Target, a conserved domain protein from Eubacterium: MPEQKGVFVTKYELTDEEYAKMWEESKNNLGRIEPDEQLKELGLITEKGEYVRSKSEKIIADTLTKNNINYVYELPLRLKGYGTVKPDFTVLNKRTRQEYVWEHFGMMDDSIYVKNAIKKIEQYGKSGYVQGRNFIATFESKEAPLNTVTINRVIQDFFQ

Starting binder, a 64-residue minibinder: MTDEELAEKIEKIYQAIMKENPNVSRKEGGDYLYGMKDAVDEGDFEKVFRLFAEFMEIVEEKRQ

Folding the sequences together gives this model.
Amino acid sequence: MPEQKGVFVTKYELTDEEYAKMWEESKNNLGRIEPDEQLKELGLITEKGEYVRSKSEKIIADTLTKNNINYVYELPLRLKGYGTVKPDFTVLNKRTRQEYVWEHFGMMDDSIYVKNAIKKIEQYGKSGYVQGRNFIATFESKEAPLNTVTINRVIQDFFQ
Amino acid sequence: MTDEELAEKIEKIYQAIMKENPNVSRKEGGDYLYGMKDAVDEGDFEKVFRLFAEFMEIVEEKRQ
């Protein structure tokens, strides 16, 4: 009966960097979707070559890249009982091998937008994505725009 | 979505967060919860959002 420490030897001891590379490649192969024309027309392109929907998303993405943190942009995620969402980022802590969903909520001046954000955060929670565990929400407004200090604090807290 | 439904969703989010974050004081968390509920009753959704974001920051500060 071959229970196989030997079979697992080639897979046991991936370095953190080897794991992160395989993780990102695997996720990109599943989520490889061509950007639509509206997205391309925005002209917001990350250092990794992704077309993104806002300047804040570009800033977050490029800061993750600068800090050698692996992520996938808008990886589809099924939320049980709600449907499929595309969180801004799915981000790996390569040391702990934990995945995080990072949503950035900008321009919260509109009551409809606030209500929709709260509804979405509740739906994440029902599927087990909770602030302080595996869910990262960042927020911005006209008076408190996103800046690299906030992004770097999140990186230090979750990914260093 | 009605204001009552919004307040209910806020409370469900709060309960899930508090369950996963035992280092967050029940008094401090509760102050945010009731502040948000009051803001919903007043129709002050900018205040709802501000308190929600502040609560999320406190959760992160106490995660360790």

The site on the target comprises a helix running through S111–E122, a loop at V130–R133, the strand residue F139 and a second helix bearing R153, D157 and F158. The binder meets it mainly with helices 1 and 3. All structures and outcomes here are computed, not measured. Each variant is compared with its parent, the best design so far, and mutations always refer to the binder.

## Variant 1

Problem: Is A16F/F45W predicted to bind better or worse than the parent?

Solution: Far worse. In the parent, A16 on helix 1 only grazes target V130, while F45 on helix 3 rests against target S111 and K115. The variant has no reliable bound arrangement. Both side chains grow, so crowding is plausible, but neither can be singled out.

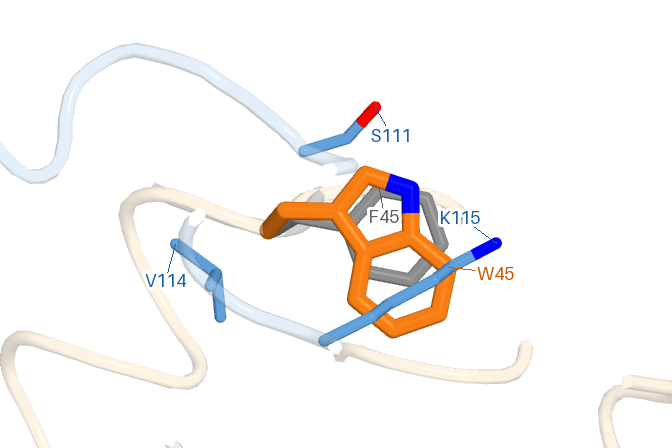
F45W beside target S111, V114 and K115, with the old side chain gray, the new one orange and target residues blue. Each close-up shows one of several predicted models, with close polar atoms joined by dashes; the text follows the consensus of the predictions, so the two can differ.

## Variant 2

Problem: Which is expected to bind more strongly, F45W/F52D or the parent?

Solution: The parent, by a wide margin. F52 on helix 3 normally sits against target I118, I121 and F139, and the variant cannot be placed with confidence. Burying aspartate's charge in that greasy patch is probably costly, although F45W may contribute too.

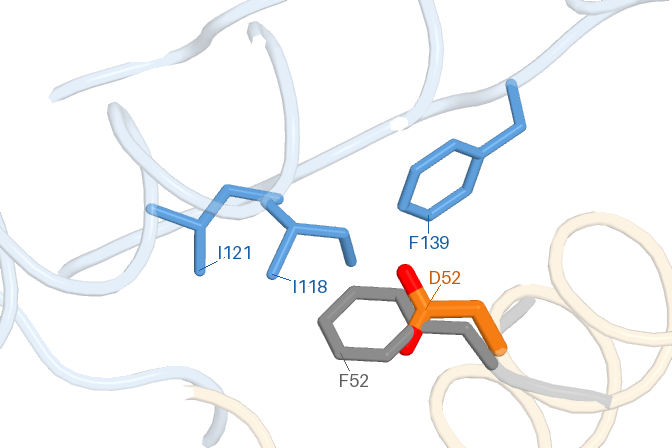
F52D with target I118, I121 and F139.

## Variant 3

Problem: Would I10V/F49A change predicted binding?

Solution: Yes, it becomes stronger, and this variant is the new parent. On helix 1, V10 only brushes target I118, which I10 packed against. On helix 3, A49 keeps target M108 but gives up the phenylalanine's contacts with V114 and F139. Binder R63 also leaves target F158. In return, binder F45 reaches target V114, and binder E46 touches D109 and hydrogen-bonds to S141. Smaller side chains may let the helices settle differently, though the two mutations share any credit.

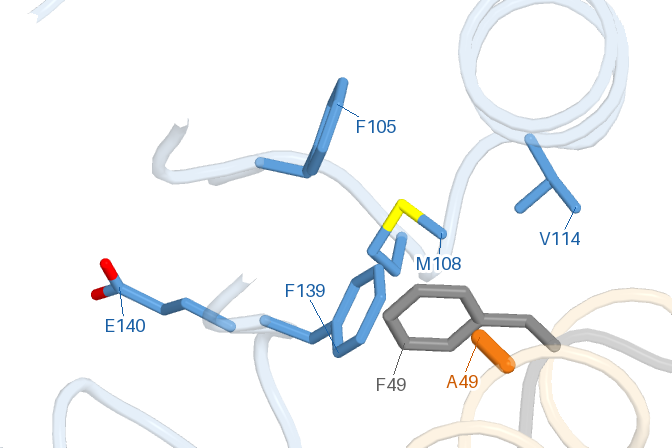
F49A with target M108, V114 and F139.

## Variant 4

Problem: What does R63A do to modelled binding?

Solution: It strengthens binding and is carried forward. R63, at the end of helix 3, lay against target G132, which alanine scarcely reaches. The gains come nearby, where binder E57 and E60 both form salt bridges with target R153. Removing a long, positive side chain may free these glutamates to pair with the target.

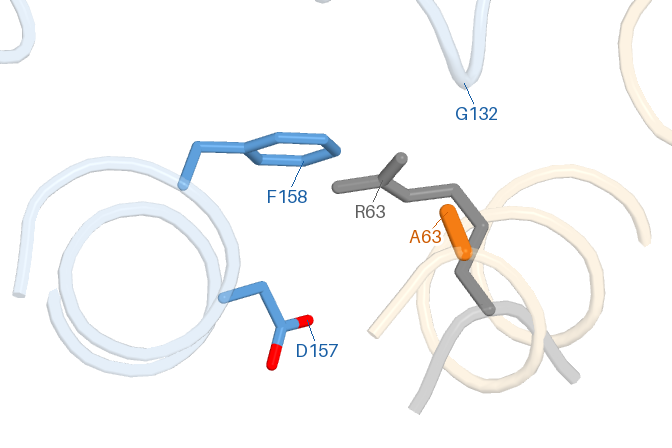
R63A near target G132, D157 and F158.

## Variant 5

Problem: Does I17Q/F45Y leave predicted binding better or worse?

Solution: Better, so this variant becomes the parent. Q17 on helix 1 keeps isoleucine's packing against target Q131 and adds a hydrogen bond to its backbone. Y45 retains target S111 and K115 but loses V114. Binder N21 and the backbone of E20 gain hydrogen bonds to target R133, and V10 regains I118, while the E20–R133 and D3–K115 salt bridges disappear. An amide seems well suited to the loop's polar groups, but its effect is not separated from the tyrosine's.

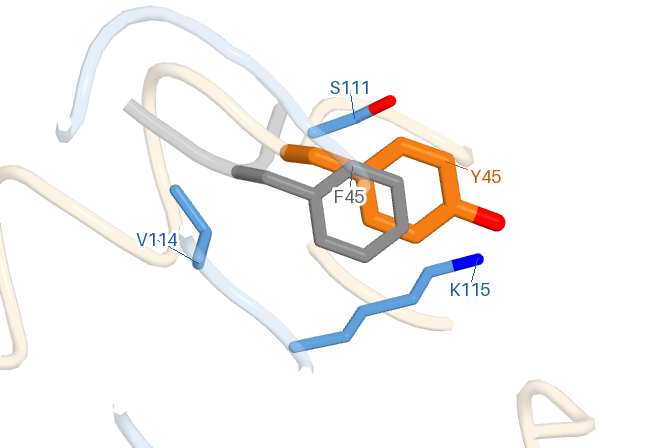
F45Y beside target S111, V114 and K115.

## Variant 6

Problem: Rank M1H/A63V against the parent for predicted binding.

Solution: The parent is much stronger. Its M1, at the chain's start, touches target K115, and its A63 lies against target G132. The variant yields no dependable complex, and these peripheral contacts do not explain so large a loss.

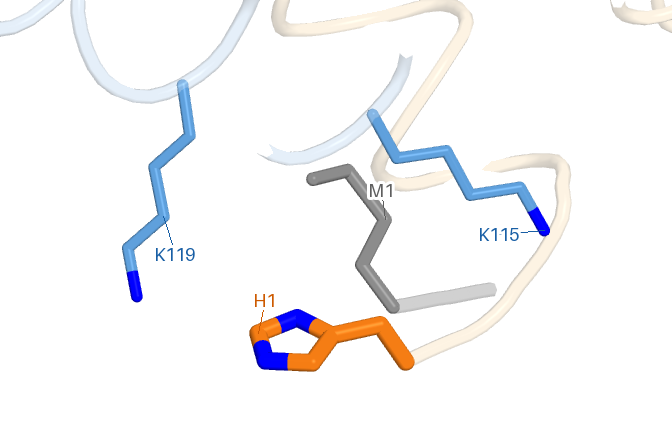
M1H near target K115 and K119.

## Variant 7

Problem: Would A53Y/M56N be expected to bind any differently from the parent?

Solution: Yes, far more weakly. Both helix 3 positions still touch target F139. N56 gains a hydrogen bond to the backbone of target A137 but loses methionine's packing and backbone hydrogen bond with Q131. Binder Q17, E20 and N21 also lose hydrogen bonds to the target loop, suggesting that the disturbance spreads to helix 1.

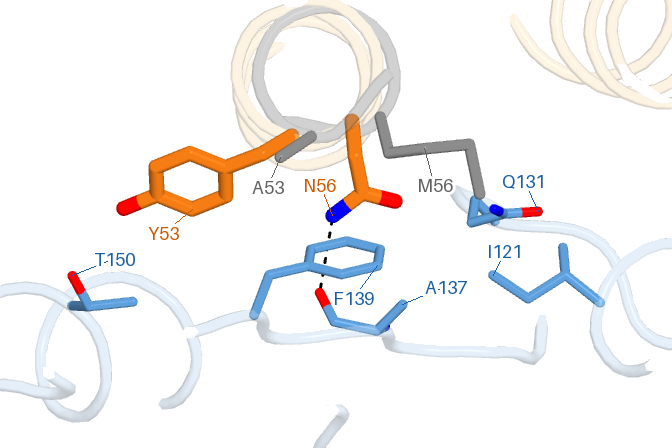
A53Y/M56N with target Q131, A137 and F139.

## Variant 8

Problem: What is the predicted effect of E20F?

Solution: Nothing notable, and the parent stays. At the end of helix 1, F20 keeps the contact with target V130 and the backbone hydrogen bond to R133. It adds packing against R133, while binder Q64 loses packing against target D157. A backbone bond needs no particular side chain, which may explain the tolerance.

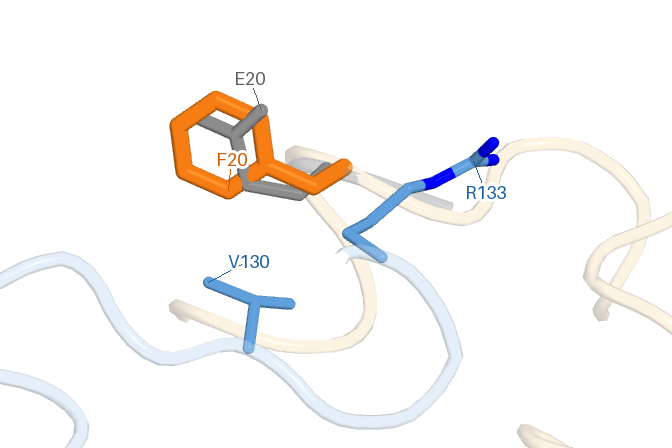
E20F beside target V130 and R133.

## Variant 9

Problem: Is A53Y alone predicted to bind better or worse than the parent?

Solution: Much worse, even without M56N. Tyrosine contacts target F139 as alanine did, but binder N21 loses its hydrogen bonds to target Q131 and R133, and M56 loses its own to Q131. A regained salt bridge from binder E20 to R133 does not compensate. The large ring probably props the binder away from the loop.

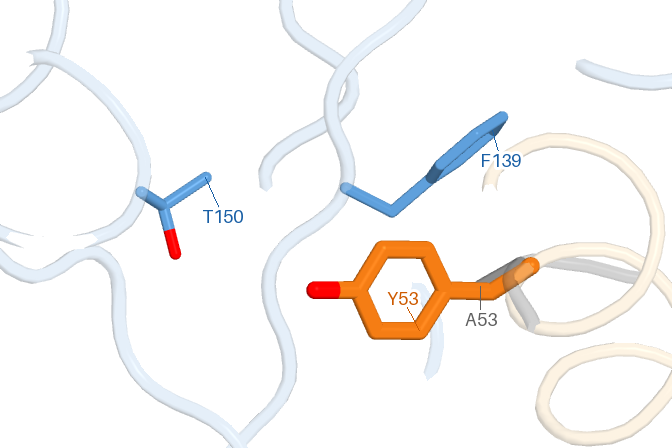
A53Y with target F139 and T150.

## Variant 10

Problem: Which should bind more strongly in the model, Q17K/N21K or the parent?

Solution: The parent, by far. Its Q17 and N21, the latter just past helix 1, hydrogen-bond to the backbone of target Q131, and N21 also bonds to R133. No convincing complex emerges with the lysines. They cannot accept hydrogen bonds as amides do, and they bring positive charge toward R133, so either effect could be responsible.

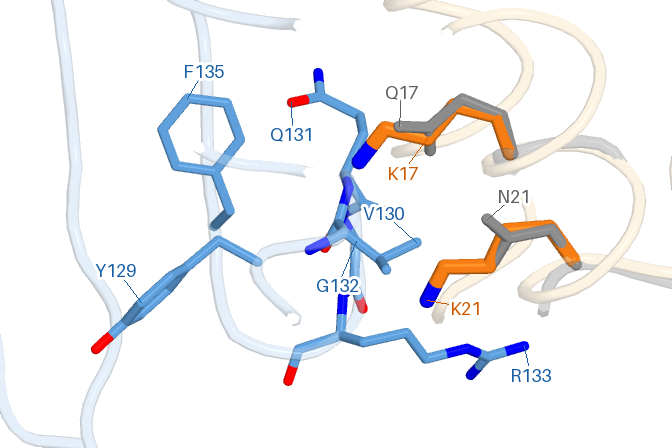
Q17K/N21K beside target V130, Q131, G132 and R133.

## Variant 11

Problem: Would F52Y alter predicted binding?

Solution: Yes, it becomes far weaker. The parent's ring nestles against target I118, I121 and F139, and one added hydroxyl leaves the variant without a reliable placement. Together with the variant containing F52D, this suggests a snug pocket that disfavors polar groups.

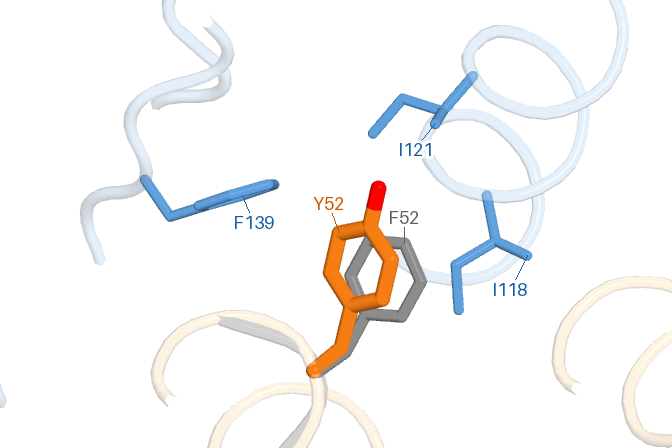
F52Y with target I118, I121 and F139.

## Variant 12

Problem: What does E20N/E60N do to computed binding?

Solution: Binding holds steady, and the parent is kept. N20 still touches target V130 but loses the backbone bond to R133. N60 on helix 3 keeps packing against target Q131 and F158, and trades the R153 salt bridge for hydrogen bonds to Q131 and the G132 backbone. It also removes a negative charge near target D157. Binder E57 and E61 lose packing against R153, and the gains and losses appear to cancel.

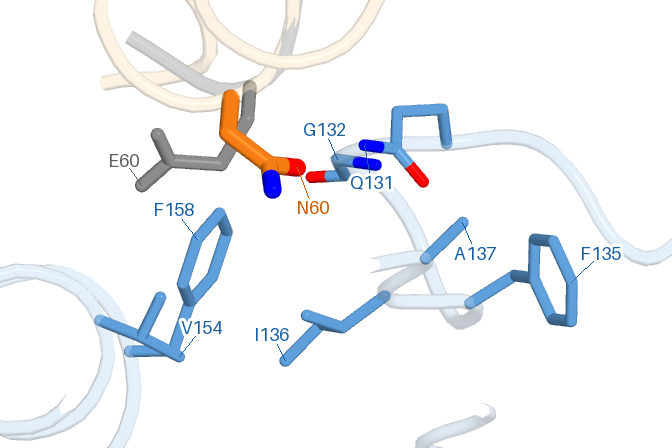
E60N with target Q131, G132 and F158.

## Variant 13

Problem: Does P22L/E61K leave expected binding better or worse?

Solution: Neither, so the parent remains. Loop residue P22 only skims target R133, and leucine makes no lasting contact. K61 on helix 3 packs against target R153 as glutamate did, despite the like charge. Both positions are probably exposed enough to accommodate change.

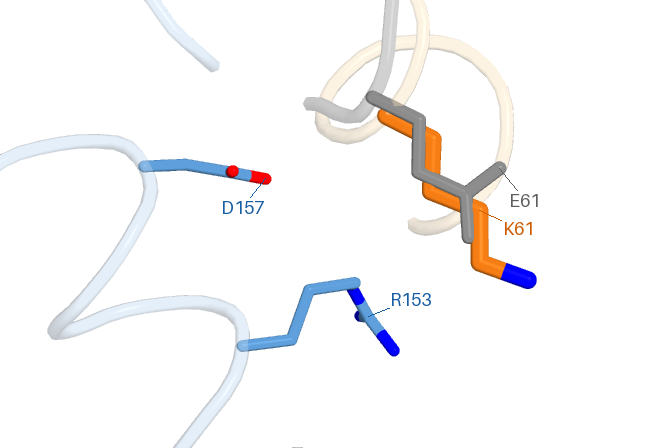
E61K near target R153 and D157.

## Variant 14

Problem: Rank Q64R against the parent for modelled binding.

Solution: They look equivalent, and Q64 is retained. At the binder's C-terminus, arginine swaps a hydrogen bond to the backbone of target D157 for a salt bridge with its side chain. Binder N21 meanwhile loses its bond to target R133. An ion pair on a flexible end may be worth little.

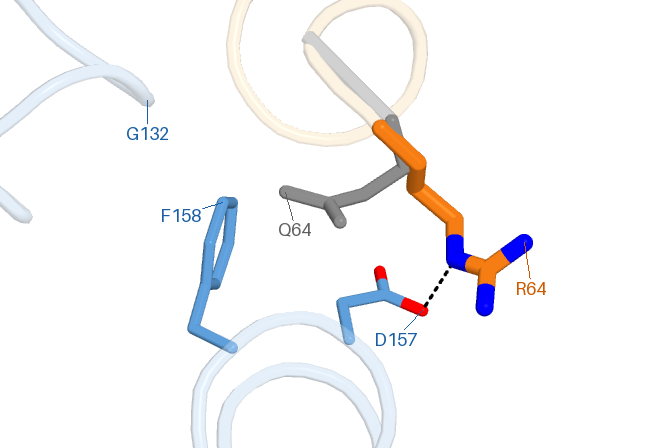
Q64R near target G132, D157 and F158.

## Variant 15

Problem: Would A49H/E61G be predicted to bind differently from the parent?

Solution: Yes, much more weakly. In the parent, A49 fits against target M108 and V114, and E61 touches target R153. The variant finds no trustworthy position. Histidine brings polar bulk to a hydrophobic spot, and glycine may fray helix 3, but their effects cannot be separated.

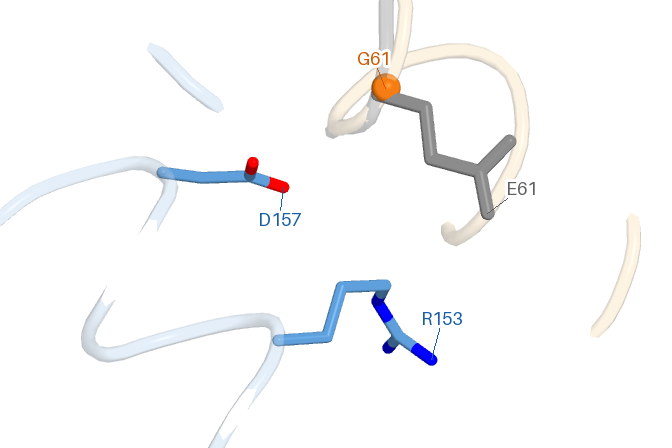
E61G near target R153 and D157.

## Variant 16

Problem: What does V10M/I13F do to predicted binding?

Solution: It weakens binding greatly. On helix 1, V10 contacts target I118, and I13 contacts I118, I121 and E122. With both enlarged, the complex is no longer confidently modelled, perhaps because they overfill the space between the helices.

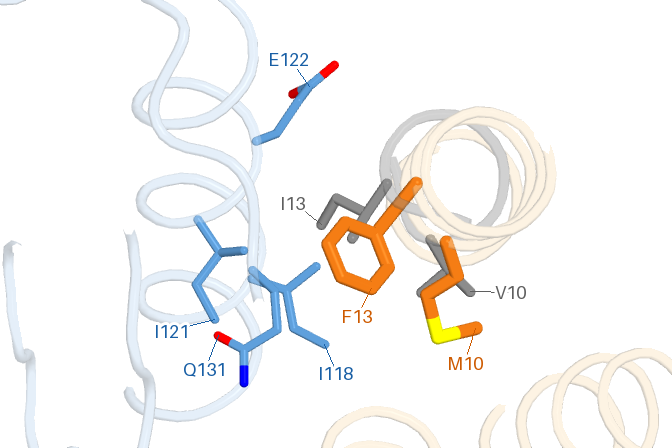
V10M/I13F with target I118, I121, E122 and Q131.

## What the target wants

The best design is variant 5, which carries I10V/I17Q/F45Y/F49A/R63A and is predicted to bind far better than the starting binder.

Its sequence: MTDEELAEKVEKIYQAQMKENPNVSRKEGGDYLYGMKDAVDEGDYEKVARLFAEFMEIVEEKAQ

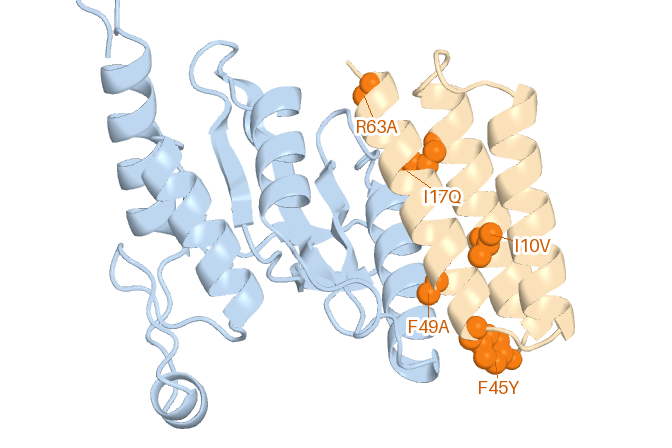
The final complex, with the target pale blue, the binder pale orange and side chains that differ from the start as orange spheres.

The predictions favor a closely fitted hydrophobic center. Binder F52 lies against target I118, I121 and F139, supported by aliphatic L6, V10, I13 and M56. Small side chains suit binder positions 49, 53 and 63, although the evidence is direct only for 53 and 63. Phenylalanine or tyrosine serves at 45.

Around this center, the favored design offers amides at 17 and 21 to the target's Q131–R133 loop. Binder K9 pairs with target E122, and E57 and E60 pair with R153, though the E60 charge appears replaceable. Positions 20, 22, 61 and 64 accept some substitutions without predicted gain.

The clearest things to avoid are a polar group at 52 and a bulky ring at 53. Paired mutations also argue, less directly, against tryptophan at 45, histidine at 49, lysines at 17 and 21, and enlarging 10 and 13 together.